# Tuning a minibinder against an archaeal McjB domain protein

The target is an archaeal protein annotated as containing a microcin J25-processing protein McjB C-terminal domain.

Target sequence: MPKGDCYKANGRIVMKKMSASDAKNWILCHGVGILQTDGKPFGHAWVENGSRCIDKSNDQDINLPKKLYYQLGNFPVKGYKIYKYTPEQTGLAMVRNKHWGPWDLKPPR

Starting binder, 80 residues: VSVFKRKPGKTPAARREYRREWREENPEAAAVLADPDPDEWIEFLMDVAEEKGLEEAEKLYRLMVRFRRQVAAEEAEAAQ

The two are predicted to dock like this:
């Protein structure tokens, strides 16, 4: 699993929405899922826009209903909170942390 | 209470004048404000944080976001 790519790719999408008329509908998420291929937990970032999840990590064009996206990634995992950031909060977190994430999430190794 | 706080006007004309004055007083930040690239914003604001502290960088960021939203709203209104 590529480290850091999902945080930057999806963080940039959300930050670009800071002046959009629907900015409040755009949310950056950091959470832990479980890979179906090996059963191992992983930290991940994705975008929520209303009832849909968008994920541009690894140059993908994922855009799915939230329920389906959560099912495919096994979100949420018990014991791990999903951290959510508005477009404005995303930019502030970058300035504060000097990297694209994770910020509050403490993902498994 | 902020007795000597600059009073932001609420009309579009007043907001445009406030932004114009700010751009004249802050030319380096104004150039970044015009740039749509988040990476350019972040690079500039991290430099501000190093030079003037994180609190100042955060204040500047929030103001620049407010200005971009004002411009976007004004452009949407003009396009009807």
């Amino acid at each position: 699993m590529p480290k850091g790519d999902c945080y930057k790719a999806n963080g940039r999408i959300v930050m670009k929405k800071m002046s959009a008329s629907d900015a409040k509908n755009w949310i950056l998420c950091h959470g832990v899922g479980i890979l179906q291929t090996d059963g191992k937990p992983f930290g991940h970032a994705w975008v929520e826009n209303g009832s849909r999840c968008i994920d541009k990590s690894n140059d993908q064009d994922i855009n799915l209903p939230k329920k389906l996206y959560y099912q495919l990634g096994n979100f949420p995992v018990k014991g791990y909170k999903i951290y959510k950031y508005t477009p404005e909060q995303t930019g502030l977190a970058m300035v504060r942390n000097k990297h694209w994430g994770p910020w509050d999430l403490k993902p498994p190794r | 209470v902020s007795v000597f706080k600059r009073k932001p006007g609420k009309t579009p004309a007043a907001r445009r004048e406030y932004r114009r004055e700010w751009r004249e007083e802050n030319p380096e930040a104004a150039a970044v404000l015009a740039d749509p690239d988040p990476d350019e914003w972040i690079e500039f604001l991290m430099d501000v944080a190093e030079e003037k502290g994180l609190e100042e960088a955060e204040k500047l960021y929030r103001l620049m976001v407010r200005f971009r939203r004002q411009v976007a709203a004004e452009e949407a209104e003009a396009a009807q």

The site is largely helical. Target residues Met15, Met18, Leu92, Met94, Val95 and Trp100 offer nonpolar surface, with charges supplied by Arg12, Glu88, Arg96 and Lys98. The binder meets it mainly through helices 3 and 4.

All structures and binding outcomes here are computed, and none has been checked by experiment. Each mutant alters the binder and is compared with the baseline, the best design up to that point.

## 1. Glu58Asp/Arg68Ala

On this prediction, Glu58Asp/Arg68Ala would weaken binding. In helix 4, Glu58 lies against the target's Leu92 and Arg96, forming a salt bridge with the latter. The shorter Asp keeps the bridge but no longer nestles against Arg96. Position 68 only grazes the target's Ser19 either way. Either mutation could be responsible, and the baseline stays.

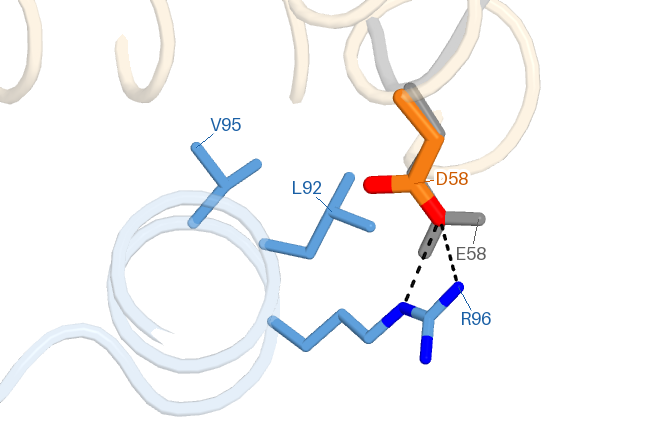
Glu58Asp beside Leu92, Val95 and Arg96, with the old side chain gray, the new one orange and target residues blue. These views use one predicted model apiece and draw its polar contacts as dashes; the discussion ignores those that don't recur across predictions.

## 2. Tyr61Leu

The Tyr61Leu mutant is predicted to bind less avidly than the baseline. Tyr61, in helix 4, covers the target's Glu88, Gly91 and Leu92 and hydrogen-bonds to the Glu88 backbone. Leucine still meets Gly91 and Leu92 but loses Glu88, suggesting that the ring's reach and hydroxyl matter. Tyrosine stays.

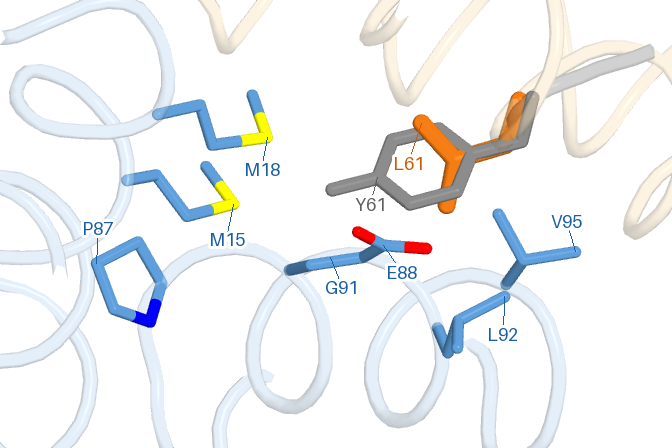
Tyr61Leu near the target's Glu88, Gly91 and Leu92.

## 3. Leu45Phe/Tyr61Pro

The computed binding outlook for Leu45Phe/Tyr61Pro is strongly negative. No reliable binding arrangement emerges, so the new contacts cannot be read. Leu45, in helix 3, normally rests on the target's Val95, where phenylalanine might be cramped, while proline removes the Tyr61 ring and could distort helix 4. Both are dropped.

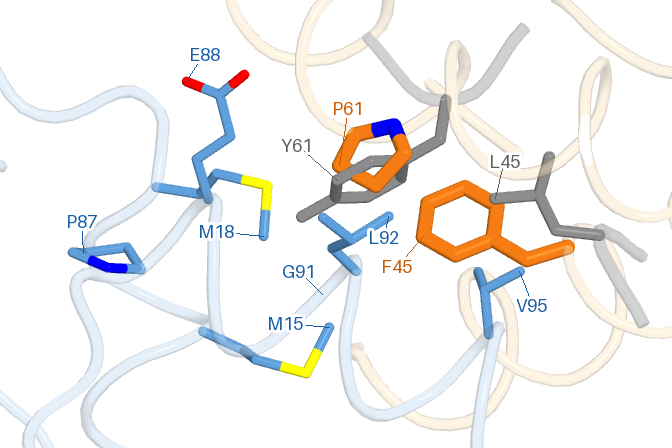
Leu45Phe/Tyr61Pro with target residues including Glu88, Leu92 and Val95.

## 4. Val65Phe

For Val65Phe, we'd expect stronger binding than the baseline's. Valine, in helix 4, only just reaches the target's Met18 and Glu88. Phenylalanine settles against both and adds Pro87, apparently filling vacant space.

Its binder neighbors adjust. Arg68 now touches the target's Met18 and hydrogen-bonds to Ser19. Arg69 gives up its Ser19 contact and Glu88 salt bridge but gains a hydrogen bond to the target's Ala20 backbone. This becomes the baseline.

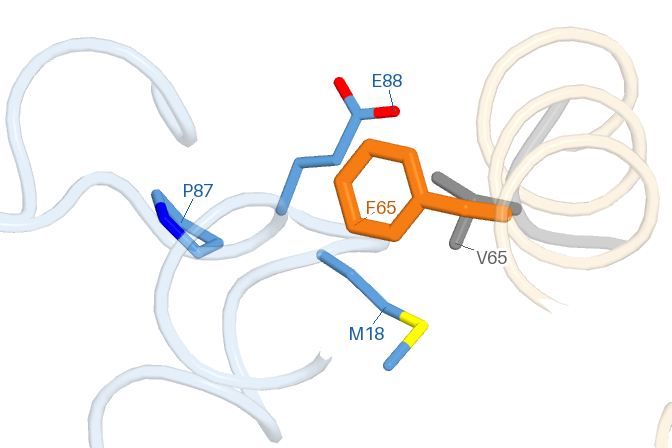
Val65Phe beside the target's Met18, Pro87 and Glu88.

## 5. Leu54Trp/Tyr61Arg

Leu54Trp/Tyr61Arg is predicted to make binding much weaker. The complex cannot be modelled reliably. Leu54, in helix 4, had leaned on the target's Val95 and Arg96. Tryptophan may be too bulky there, or charged arginine may suit Tyr61's largely nonpolar patch poorly. Neither is kept.

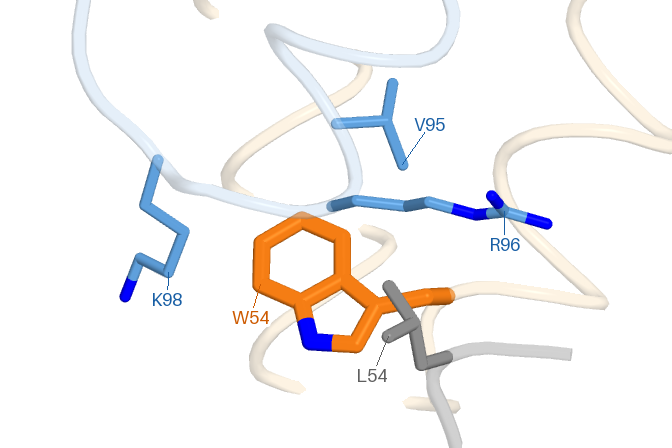
Leu54Trp near the target's Val95, Arg96 and Lys98.

## 6. Leu63Val

The Leu63Val mutant is predicted to bind more avidly than the baseline. Neither side chain makes lasting target contact from this spot in helix 4. Elsewhere, binder residues Pro36, Trp41 and Met46 pick up the target's Ser19, Met15 and Val95, respectively, while binder Asp37 loses its salt bridge to Arg12. The helices may settle differently, though the contacts give no direct explanation. Val63 joins the baseline.

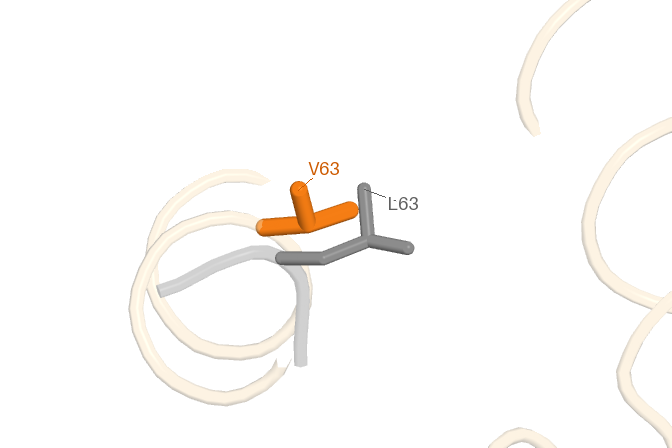
Leu63Val, with no target residue near enough to draw.

## 7. Glu50Ala

The modelled binding outlook for Glu50Ala is neutral. This helix 3 position has no consistent contact with the target before or after, so removing its charge seems to cost little. The baseline keeps Glu50.

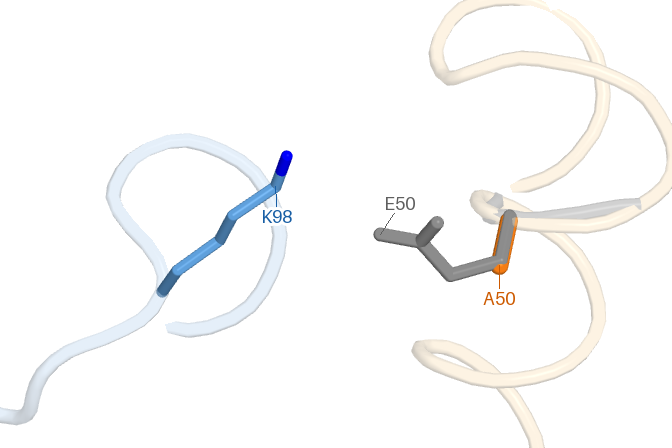
Glu50Ala with the target's Lys98.

## 8. Glu58Asn

For Glu58Asn, we'd expect far weaker binding than the baseline's. The model finds no dependable placement for the binder. Glutamate had touched the target's Leu92 and paired with Arg96, and the shorter, neutral asparagine plausibly lacks both the reach and the charge. Glu58 stays.

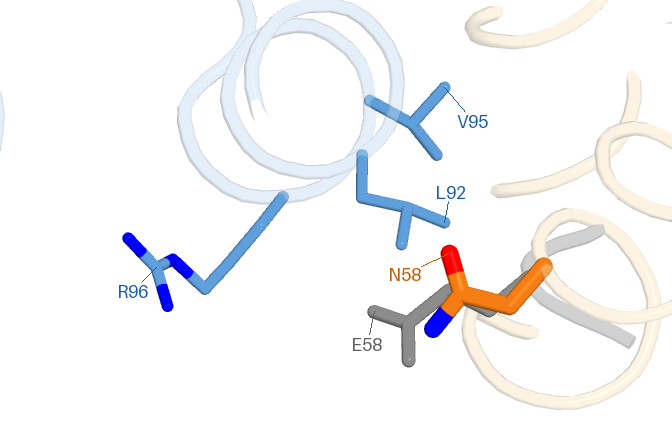
Glu58Asn near the target's Leu92, Val95 and Arg96.

## 9. Phe65Leu/Arg68Met

On this prediction, Phe65Leu/Arg68Met would weaken binding sharply. Leu65 keeps the target's Met18 and Glu88 but misses Pro87. Met68 lies against the target's Met18 and Ser19 without arginine's hydrogen bond to the serine. The contacts gained with Val63 also vanish. The two mutations' effects cannot be separated, and both are discarded.

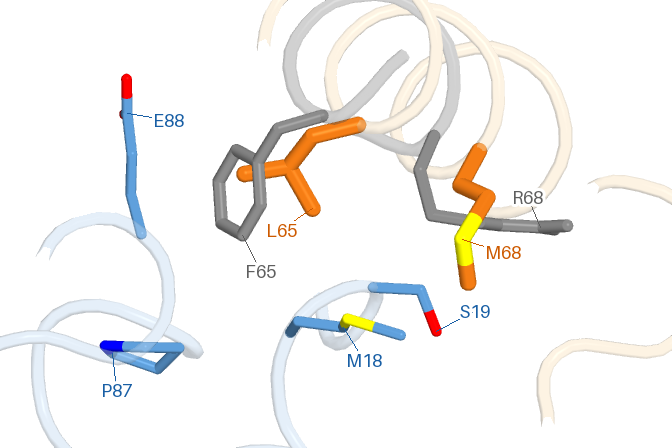
Phe65Leu/Arg68Met beside the target's Met18, Ser19, Pro87 and Glu88.

## 10. Arg69Gln

The Arg69Gln mutant is expected to bind about as well as the baseline. From helix 4, glutamine makes the same hydrogen bonds to the target's Met18 and Ala20 backbone, so donating them seems to matter more than carrying a charge. Binder Tyr61 adds a hydrogen bond to the Pro87 backbone and binder Ala72 meets Ala20, without evident benefit. Arg69 remains.

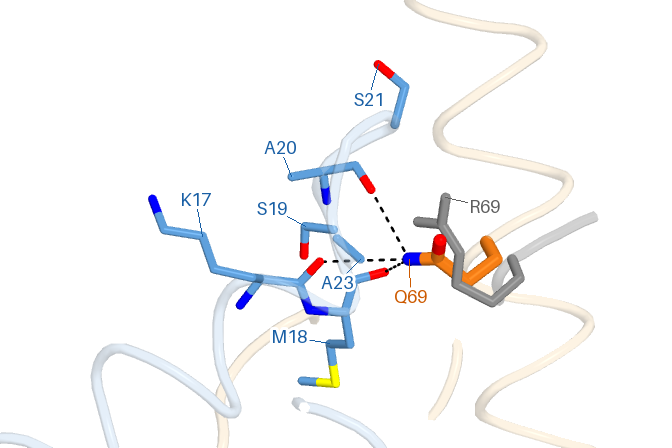
Arg69Gln beside the target's Met18, Ser19 and Ala20.

## 11. Phe65Val

The predicted binding outlook for Phe65Val is very unfavorable. Restoring valine keeps the target's Met18 but loses Pro87 and Glu88, along with the contacts gained with Val63. Salt bridges return from binder Asp37 to Arg12 and binder Arg69 to Glu88, yet apparently cannot replace the ring. This single mutation supports the value of Phe65, which stays.

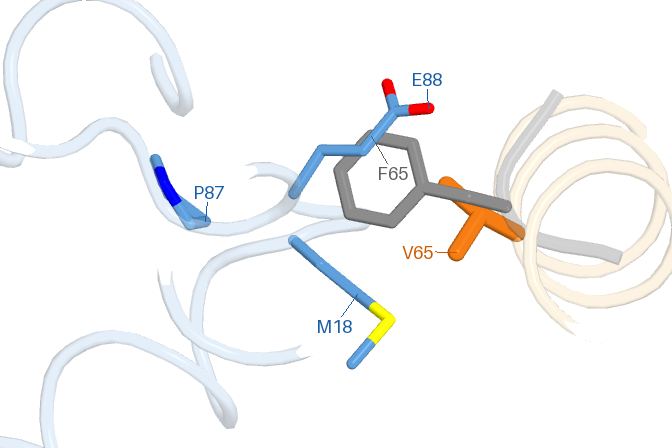
Phe65Val near the target's Met18, Pro87 and Glu88.

## 12. Glu58Gln

For Glu58Gln, we'd expect weaker binding than the baseline's. Glutamine matches glutamate's length and still touches the target's Leu92, but the Arg96 salt bridge is gone. Charge therefore seems important, and asparagine's worse showing suggests that length helps too. Glu58 is retained.

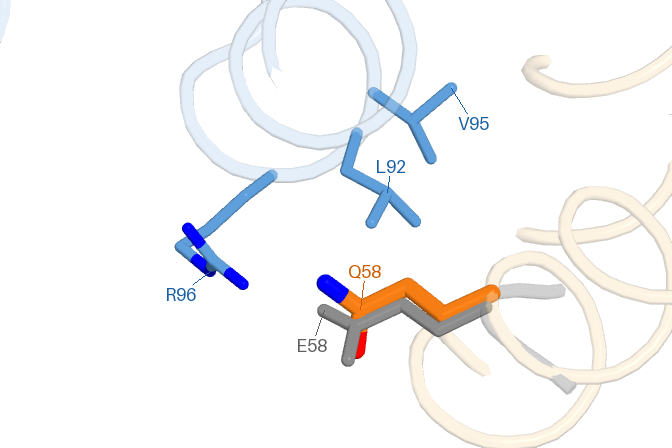
Glu58Gln beside the target's Leu92, Val95 and Arg96.

## 13. Val1Met/Met46Trp

Val1Met/Met46Trp is predicted to make binding stronger. In helix 3, Met46 touches the target's Val95 and Lys98. Tryptophan keeps these, extends to His99 and Trp100, and hydrogen-bonds to the Met94 backbone, a job its ring NH suits.

Binder Asp37 regains the target's Arg12, and binder Asp39 adds a Lys8 salt bridge and a Trp100 contact, although some contacts with Met15 and Ser19 lapse. Position 1 stays off the interface, making Trp46 the likelier cause, but it is not tested alone. Both mutations enter the baseline.

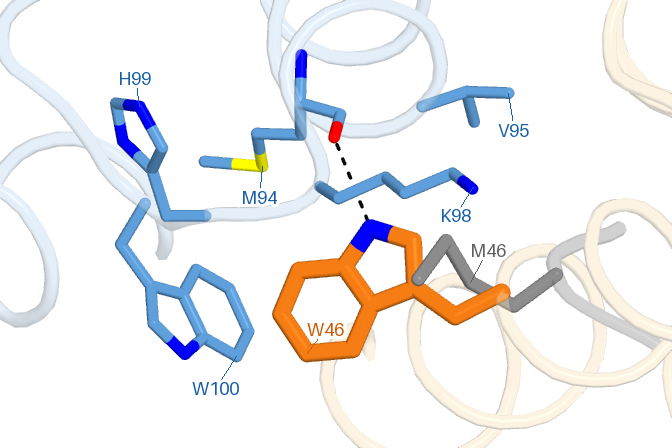
Met46Trp among the target's Met94, Val95, Lys98, His99 and Trp100.

## 14. Trp46Arg/Phe65Leu

The Trp46Arg/Phe65Leu mutant is expected to bind far less avidly than the baseline. Arg46 loses the backbone hydrogen bond and touches only the target's Lys98, bringing two positive charges together. Leu65 again misses the target's Pro87, and binder Tyr61 loses its hydrogen bond to Glu88. Either ring's loss could contribute, and both rings stay.

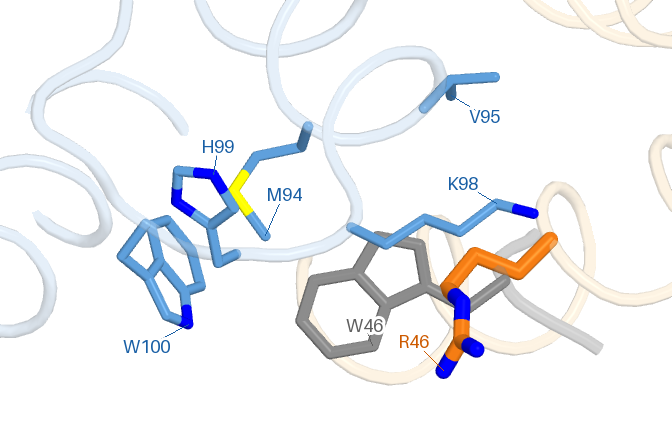
Trp46Arg near the target's Met94, Lys98 and Trp100.

## 15. Pro38Ser/Asp39Tyr

The computed binding outlook for Pro38Ser/Asp39Tyr is negative. Early in helix 3, Pro38 sits against the target's Met15 and Lys16, which serine leaves behind. Tyr39 leans on the target's Arg12 but forfeits aspartate's salt bridges to Lys8 and Arg12 and its Trp100 contact. Lost packing, lost charge pairing or both may explain the result. The baseline stands.

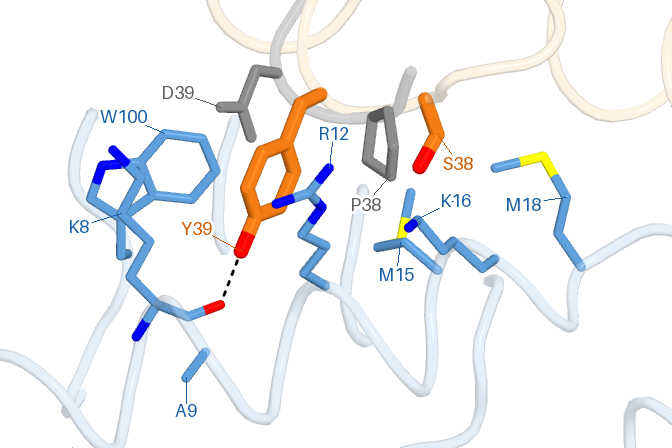
Pro38Ser/Asp39Tyr near the target's Lys8, Arg12, Met15 and Lys16.

## 16. Arg68Asn

For Arg68Asn, we'd expect binding to fall below the baseline's. Arginine's long side chain lies against the target's Met18, which asparagine merely brushes. Binder residues Asp39, Ile42 and Trp46 also lose the target's Trp100, hinting that the shorter side chain lets the whole binder shift. Arg68 stays.

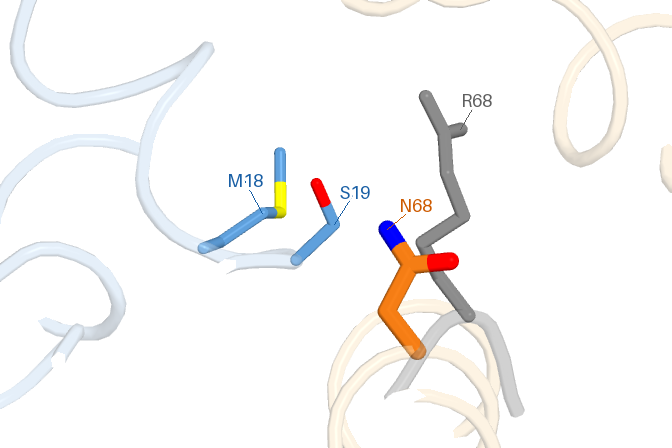
Arg68Asn beside the target's Met18 and Ser19.

## 17. Ala57Phe

On this prediction, Ala57Phe would make binding much weaker. Alanine, in helix 4, just skims the target's Val95. Phenylalanine presses on Leu92 and Val95, but binder Leu45 loses Val95 and binder Asp39 loses the target's Lys8 and Trp100. The ring probably crowds an already occupied space and displaces helix 3. Ala57 stays.

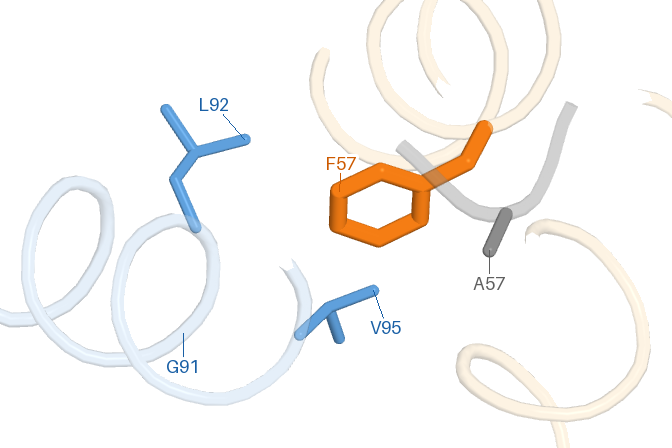
Ala57Phe beside the target's Gly91, Leu92 and Val95.

## The best design

The best design is mutant 13, which carries Val1Met/Met46Trp/Leu63Val/Val65Phe. Its interface is modelled with confidence, and it is predicted to bind far better than the starting design.

Final sequence: MSVFKRKPGKTPAARREYRREWREENPEAAAVLADPDPDEWIEFLWDVAEEKGLEEAEKLYRVMFRFRRQVAAEEAEAAQ

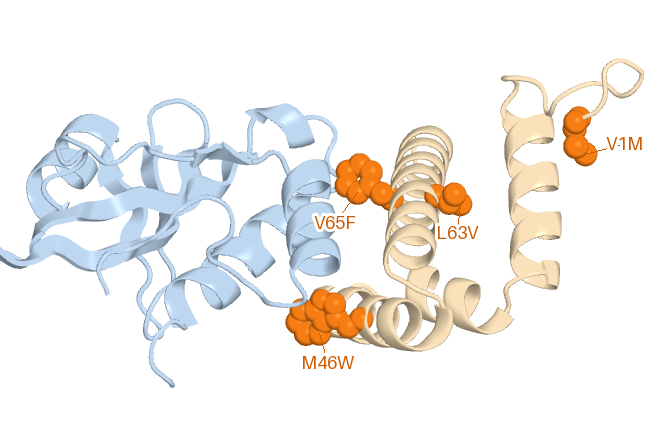
The final complex, with the target pale blue, the binder pale orange and side chains that differ from the start as orange spheres.

## What this target wants

The predictions favor aromatic side chains at three binder positions. Phe65 spans the target's Met18, Pro87 and Glu88, while Tyr61 covers Gly91 and Leu92 and hydrogen-bonds to nearby backbone. Trp46 reaches the target's Val95, Lys98, His99 and Trp100, although its support comes only from double mutants. Binder Pro38, Trp41, Ile42, Leu45 and Leu54 supply the surrounding nonpolar contacts.

They also favor acids opposite the target's basic residues, most clearly binder Glu58 against Arg96, and more tentatively Asp39 against Lys8 and Arg12. On the binder, position 68 does better with long arginine than with asparagine, and position 69 accepts either arginine or glutamine as a hydrogen-bond donor. Valine is preferred to leucine at 63, for reasons that remain unclear.

The changes to avoid, by these predictions, are shrinking the side chains at 61 or 65, neutralizing 58 and putting a large ring at 57. A positive charge at 46, next to the target's Lys98, is also suspect.